# Nanobody variants against a TfoX N-terminal domain protein

The target is a TfoX N-terminal domain-containing protein from Alphaproteobacteria.

Target sequence: MGHDPKELQTVMAAACPPDLELGFRPMFGGIMGYAAGQAFASLSNVGLALKMTGADHAAMRAVPDVRPLRYEPDDPPSKSYLLVPDAMLSDRDSLRSWIARSAAGLKPTTRTPRKKLSEGK

Starting nanobody, numbered sequentially along the chain: QVQLQESGGGLVQAGGSLRLSCAASGYTISTSPVGWYRQAPGKEREFVAAIRSRRSTYYADSVKGRFTISRDNAKNTVYLQMNSLKPEDTAVYYCAAPRSREDMFPGYWGQGTQVTVSS

The predicted pose of the binder on its target:
Amino acid sequence: MGHDPKELQTVMAAACPPDLELGFRPMFGGIMGYAAGQAFASLSNVGLALKMTGADHAAMRAVPDVRPLRYEPDDPPSKSYLLVPDAMLSDRDSLRSWIARSAAGLKPTTRTPRKKLSEGK
Amino acid sequence: QVQLQESGGGLVQAGGSLRLSCAASGYTISTSPVGWYRQAPGKEREFVAAIRSRRSTYYADSVKGRFTISRDNAKNTVYLQMNSLKPEDTAVYYCAAPRSREDMFPGYWGQGTQVTVSS
Repeated sequence: MGHDPKELQTVMAAACPPDLELGFRPMFGGIMGYAAGQAFASLSNVGLALKMTGADHAAMRAVPDVRPLRYEPDDPPSKSYLLVPDAMLSDRDSLRSWIARSAAGLKPTTRTPRKKLSEGK
Repeated sequence: QVQLQESGGGLVQAGGSLRLSCAASGYTISTSPVGWYRQAPGKEREFVAAIRSRRSTYYADSVKGRFTISRDNAKNTVYLQMNSLKPEDTAVYYCAAPRSREDMFPGYWGQGTQVTVSS
């Protein structure tokens, strides 16, 4: 039983908070959702997963049928990405709230330091 | 350092077949995601096929049933078998791999190999 990444993209875009600048880019076997230049959503045949951190991760994990992202049954579970259950995909207001919380947990990308410095090495 | 090198592109008649290869170094194909993208002139680079994990494969709708991705772990090489080729398949084909398992998006790219399908 699989999901269609394009259908998930339509669902996610329709639920997206109005102030969130949501972008999409292809990934291996799916679509990746971006906000503020950072990946925060995985859209694949296994479902829509949102990157959650800290207290928001624990809160979403407590929602019925939420599970960590796994692309195969015997893969280790993702530490941060949580799969949105089908009931939540159909509940636009709930999905919007979790999208907003996921995106709010993203930190602005700090410019990468010059790579050539290797202090003490 | 990760290097991906494509080969096997060329000119082929519509309805024909071609097999692309991507040899990897510094990246272990057997345990890591790898895939193929393509870019036609004037178009955005688009996903074609991937081995996302040990056994999971995924294909773009436009190639499903015609293209098959596979790998040879002993040679650390991934393949794209392209059958029933159409002029619309004309593109530069890129092998790609992610920089991180966490984010599963392409971060390493090969130089590309041209596939031209004539009518």

All structures and binding outcomes here are computed predictions, and none comes from an experiment.

## The CDR3 loop

Is the F105I design a stronger binder than the starting nanobody, or a weaker one?

It is predicted to be stronger, and becomes the running best. Isoleucine rests against target M32 just as phenylalanine does, and binder Y37 now reaches target F28. The smaller hydrophobic side chain may let the surrounding surfaces settle closer.

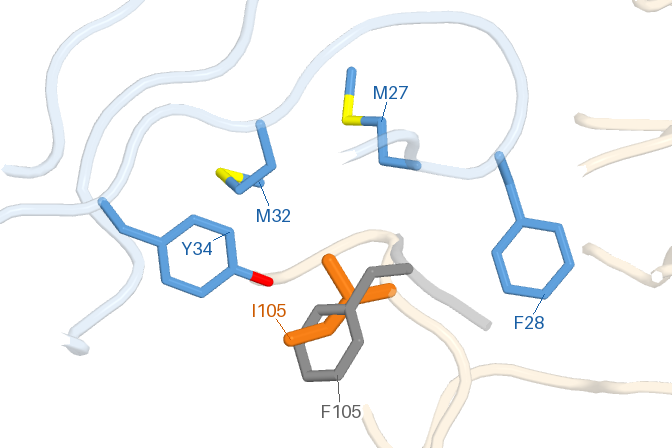
F105I beside target F28 and M32, with the old side chain in gray, the new one in orange and target residues in blue. The close-ups each come from a single predicted structure, whose polar contacts are dashed; the discussion ignores those that don't recur across predictions.

Do E102S and P106L together improve the fit to the target?

No, predicted binding worsens greatly, and the complex cannot be modelled reliably. In the running best, binder E102 hydrogen-bonds along target S78, K79 and S80, while binder P106 lies against target F28. Either swap could be responsible.

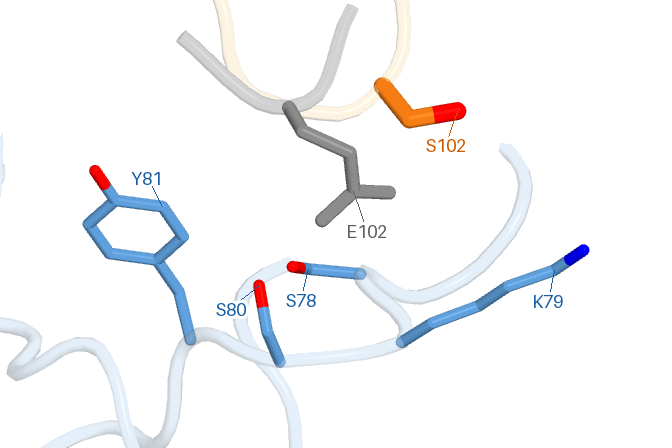
E102S beside target S78, K79, S80 and Y81.

Are R99S and E102N likely to make the binder stickier?

No, it is expected to be less sticky. Binder position 99 has no lasting contact before or after. Asparagine at 102 lets go of the target's S78–S80 loop, and binder D103 loses its bonds to target K51 and Y81.

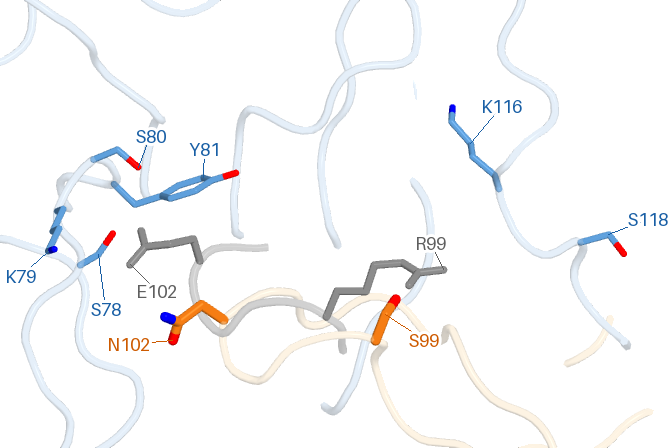
E102N and R99S with target S78–Y81, K116 and S118.

What does E102N alone do to binding?

It reduces predicted binding, so R99S is not needed to explain the previous decline. The same contacts of binder positions 102 and 103 disappear, although binder M104 picks up target M27. Glutamate's reach and charge probably anchor this stretch of CDR3.

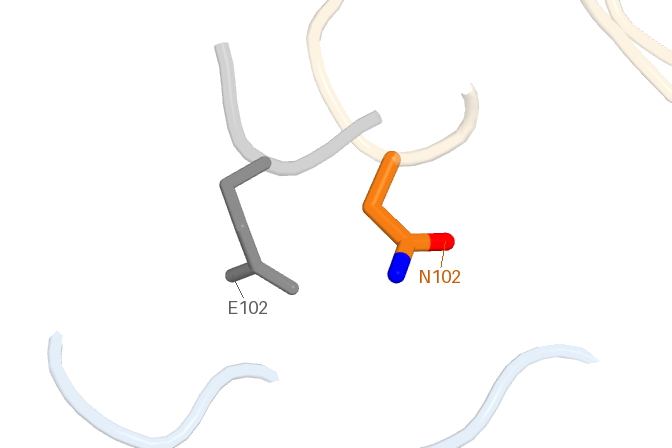
E102N, with the old binder superimposed on the new pose.

## CDR2 and the target's F28 and E72 loops

Is the R52Y design predicted to bind more strongly?

Yes, and it becomes the running best. Arginine hydrogen-bonds to target G29 and N45, whereas tyrosine bonds to the backbone of target F28 and lies against F28 and E72, keeping the contact with Y71. Binder Y37 and F47 gain contacts along target M27–G29, though binder M104 loses its backbone bond to F28. The ring seems well shaped to bridge both target loops.

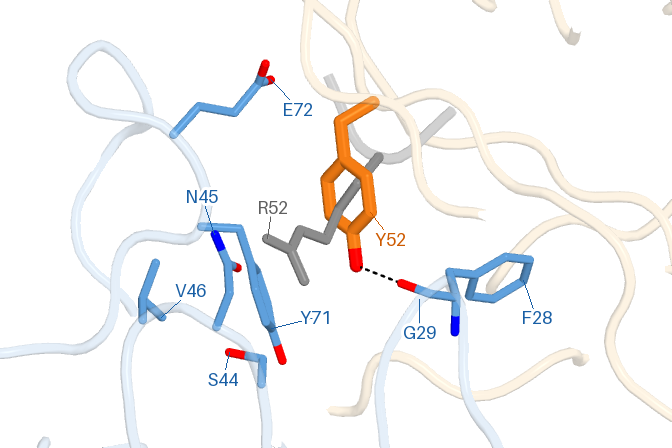
R52Y among target F28, G29, N45, Y71 and E72.

Which better describes the R55T design, a stronger binder or a weaker one?

A much weaker one, by prediction. Binder R55 bonds to target E72 through its backbone. With threonine that bond goes, as do those from the backbones of binder R54 and S56. A side chain that branches so near the main chain may distort this turn.

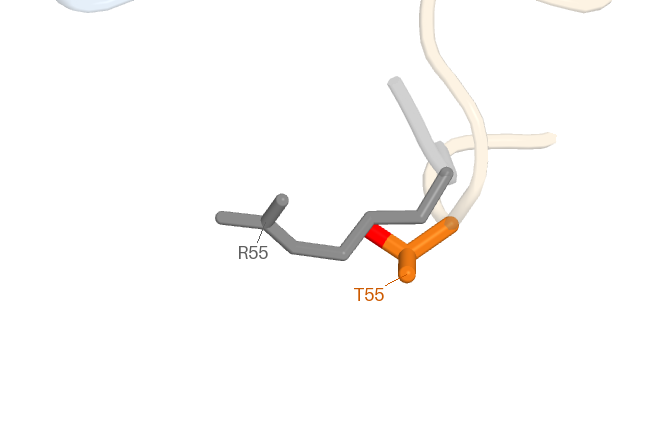
R55T, with the old binder laid over the new pose.

Do A50W and S53L improve complementarity at the interface?

No, modelled binding is far worse. Tryptophan still meets target F28, but binder F47 loses its contacts and binder Y52 its hydrogen bond, which suggests crowding. Leucine gives up serine's bonds to target E72 and only grazes D75. The two effects cannot be separated here.

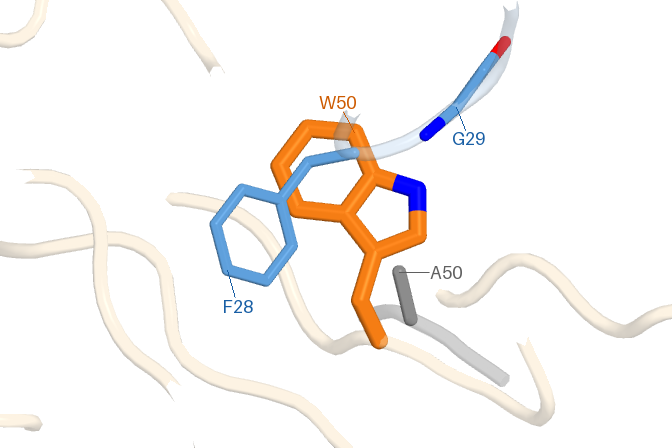
A50W beside target F28 and G29.

Is S53Y likely to make the binder stickier?

No, it is predicted to be far less sticky. Tyrosine leans on target E72 without serine's hydrogen bonds, and binder R55 and S56 lose their backbone bonds to it too. The turn apparently needs a small polar residue here.

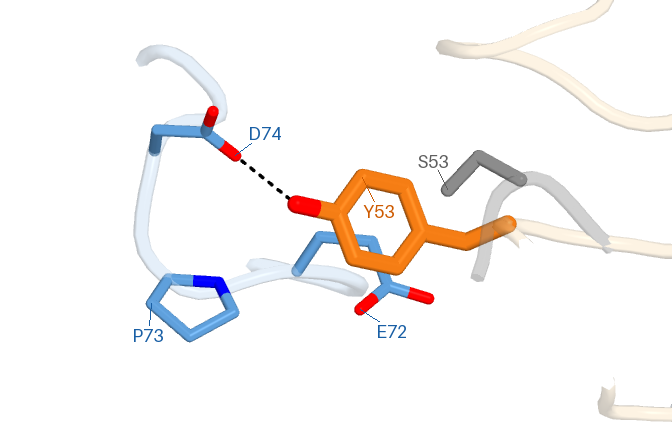
S53Y near target E72, P73 and D74, with the old binder overlaid on the new pose.

What do R55G and M104I together mean for binding?

Predicted binding is enhanced, and both swaps join the running best. Glycine keeps the backbone bond to target E72, and isoleucine keeps methionine's contacts with target M27, F28 and Y71. Binder P33 now touches F28, while binder Y37 no longer does. Glycine may ease the turn, or isoleucine may fit more snugly, but neither is tested alone.

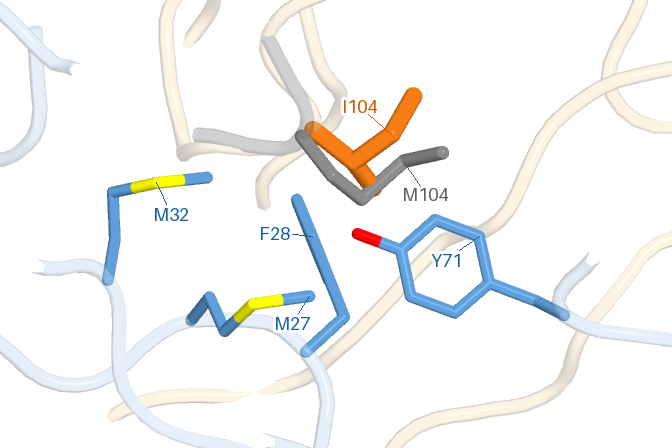
M104I among target M27, F28, M32 and Y71.

## Contacts across CDR2 and CDR3

Is the design with Y52R and E102D predicted to bind more strongly?

No, it appears to bind much more weakly. Arginine regains target N45 but lacks the ring's packing against F28 and E72. Aspartate keeps glutamate's charge yet loses the hydrogen bonds to target S78–S80, suggesting that length matters. Both swaps may contribute.

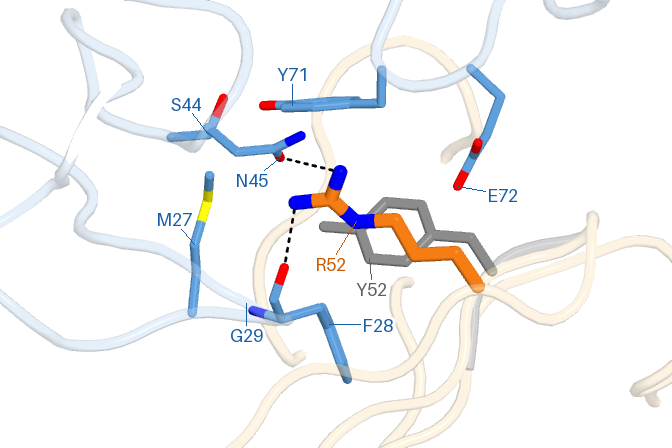
Y52R among target F28, N45, Y71 and E72.

Is the I105V design a stronger binder than the running best, or a weaker one?

Neither, as it is predicted to bind about equally, and the running best keeps I105. Both side chains sit against target M32, which seems to accept either compact, branched hydrophobic residue.

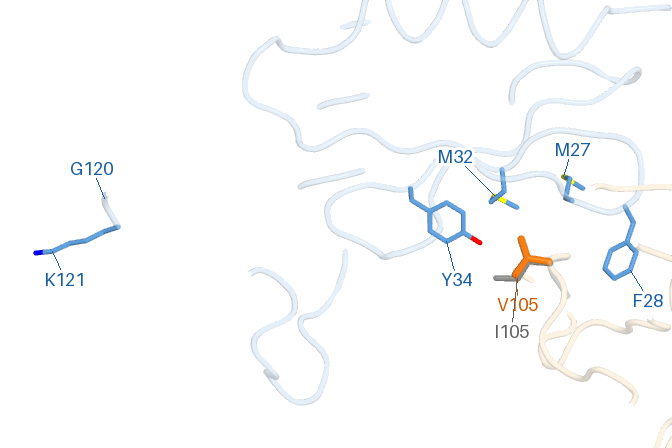
I105V beside target M27, F28, M32 and Y34.

Does D103L improve the fit to the target?

No, computed binding worsens sharply. Aspartate forms a salt bridge with target K51 and a hydrogen bond with Y81. Leucine can form neither, and its nonpolar contacts with target M32 and Y81 apparently do not compensate. Binder E102 and I104 also lose some packing.

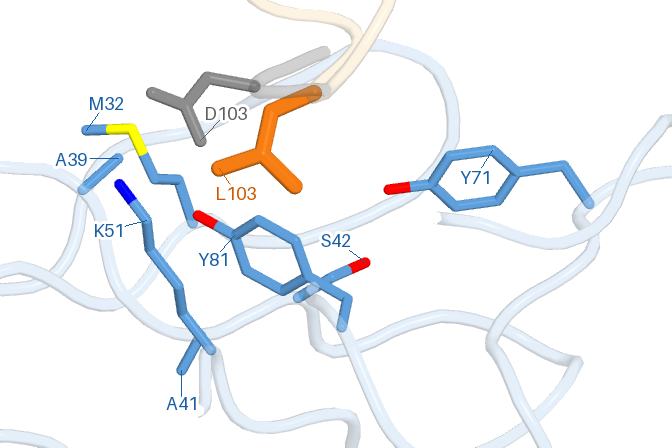
D103L among target M32, A39, K51 and Y81.

Are Y52K and R54Y likely to make the binder stickier?

No, it is expected to be far less sticky. The swaps remove the ring between target F28 and Y71, along with the arginine that pairs with target D75. No dependable structure emerges, so the new contacts are unknown.

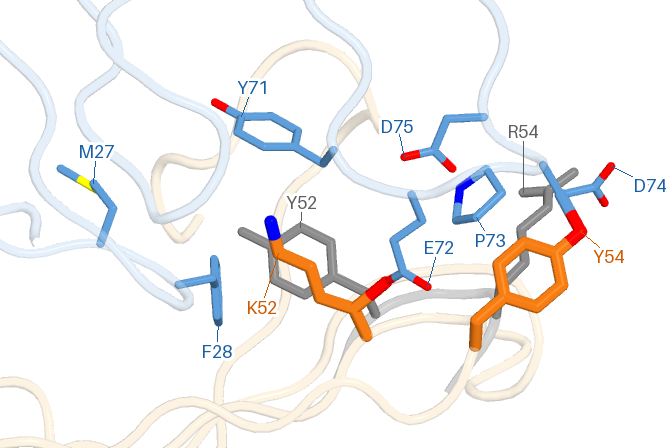
R54Y and Y52K near target F28, Y71, E72, D74 and D75.

What is the consequence of S56E for binding?

Predicted binding is greatly reduced. Serine hydrogen-bonds to target E72, whereas glutamate merely brushes target N45. A longer, negative side chain is probably unwelcome beside the acidic E72. Binder P33, Y37 and Y52 also lose contacts, and a new salt bridge from binder R101 to target D75 does not rescue the design.

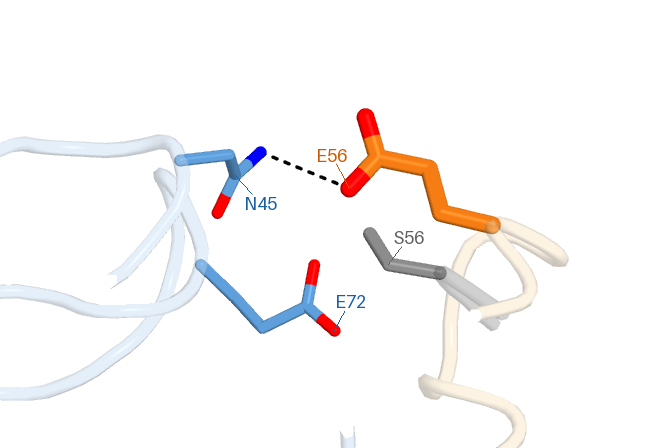
S56E with target N45 and E72.

Is the P106A design predicted to bind more strongly?

No, it appears to bind more weakly. Proline presses against target F28, which alanine hardly reaches, so the ring probably supplies useful nonpolar surface. Binder Y37 also trades its hydrogen bond to target M27 for contact with F28.

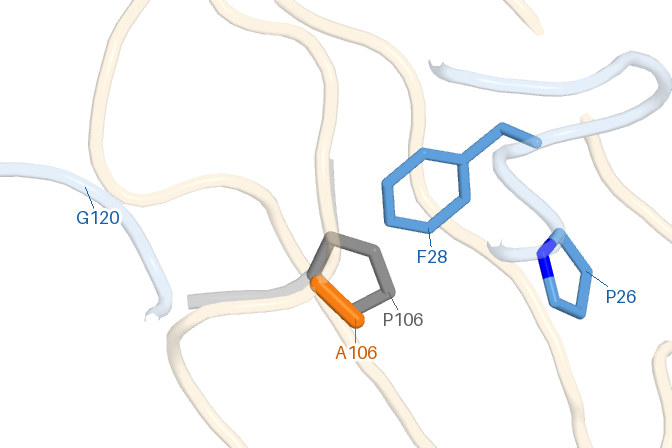
P106A beside target P26 and F28.

Do Y58F and E102N make a stronger binder or a weaker one?

A far weaker one is predicted, and the binder shifts on the target. Phenylalanine still covers target G29 and N45 but has no hydroxyl to bond with N45. Asparagine again releases target S78–S80. Because E102N is unfavorable alone, the share due to Y58F is unclear.

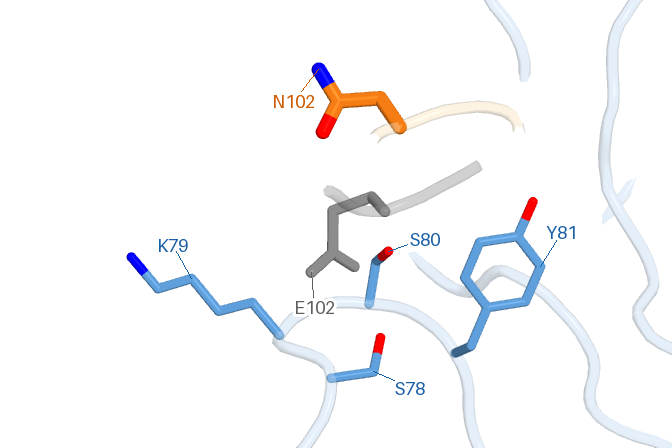
E102N beside target S78, K79, S80 and Y81.

Do R54I and I104F improve complementarity?

No, predicted binding is much worse, with no trustworthy placement of the binder. Isoleucine cannot replace arginine's salt bridge to target D75, and phenylalanine may be too bulky for the space among target M27, F28 and Y71. Neither explanation is tested separately.

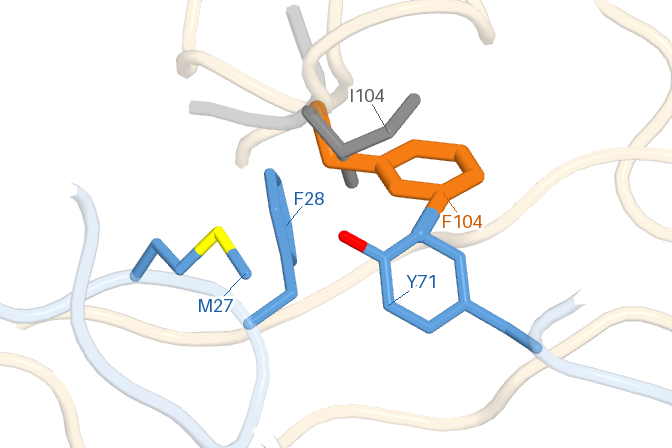
I104F among target M27, F28 and Y71.

Are Y58H and P98L likely to make the binder stickier?

No, it is predicted to be much less sticky. In the running best, binder Y58 covers target G29 and bonds to N45, while binder P98 helps enclose target F28. The new complex is too uncertain to show which swap matters more.

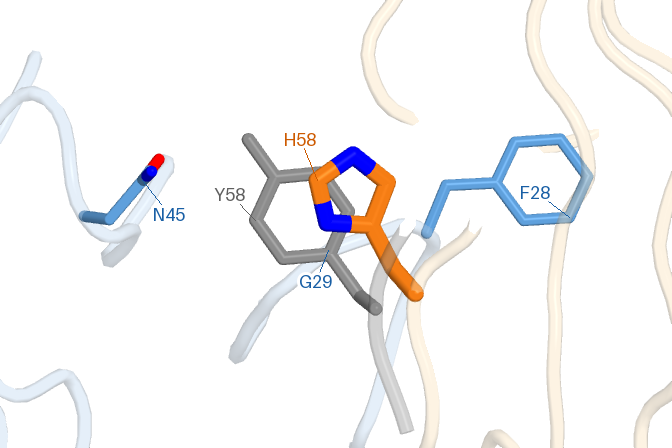
Y58H near target F28, G29 and N45.

How do G55P and Y58A affect binding?

They reduce predicted binding severely and leave the binder's position unresolved. Proline restricts the backbone and has no amide hydrogen, which could disrupt the turn around target E72. Alanine removes the ring that covers target G29 and N45. Either could account for the result.

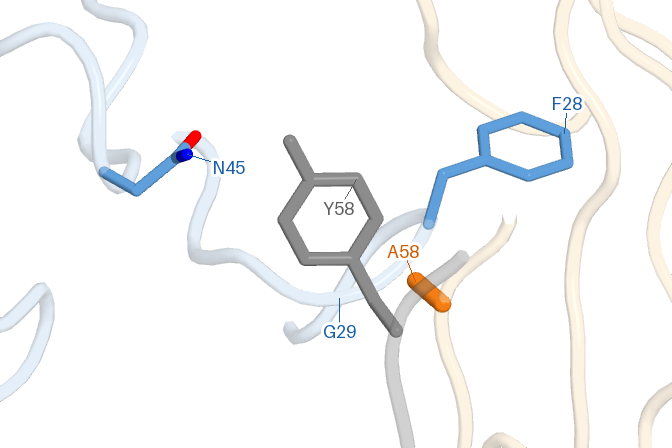
Y58A near target F28, G29 and N45.

## The whole interface

Which design is best overall?

It is the one carrying F105I, R52Y, R55G and M104I. It is predicted to bind far better than the starting nanobody, and its interface is modelled with confidence.

Its sequence: QVQLQESGGGLVQAGGSLRLSCAASGYTISTSPVGWYRQAPGKEREFVAAIYSRGSTYYADSVKGRFTISRDNAKNTVYLQMNSLKPEDTAVYYCAAPRSREDIIPGYWGQGTQVTVSS

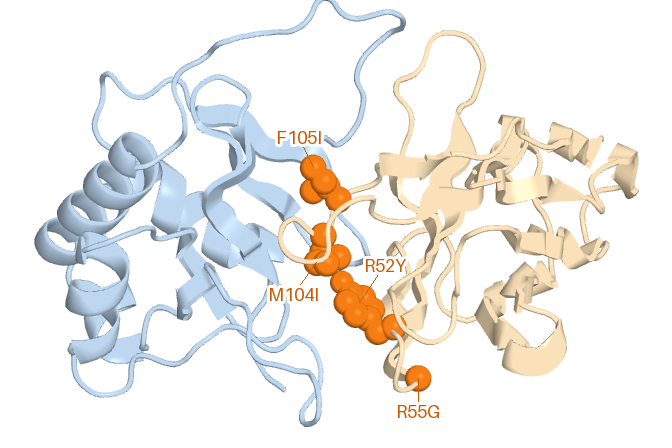
The final complex, with the target in pale blue, the binder in pale orange and the side chains that differ from the start as orange spheres.

What does this target want from a binder?

The predictions favor a close nonpolar pocket around target F28, built from binder P33, F47, A50, Y52, A96, P98, I104 and P106. They prefer tyrosine to arginine at binder position 52, proline to alanine at 106, and isoleucine or valine at 105, against target M32.

They also favor polar anchors around that pocket. Target E72 is held by the binder's 53–56 turn, with serines at 53 and 56, glycine at 55, and an arginine at 54 that reaches target D75. Binder E102 supplies the long acidic side chain for target S78–S80, binder D103 pairs with target K51 and Y81, and binder Y58 bonds to target N45.

In the binder, the predictions argue against bulk at 53, threonine at 55, glutamate at 56, a shorter residue at 102 and leucine at 103. Swaps at 50, 54, 58 and 98 also look risky, though they are seen only in combination with others.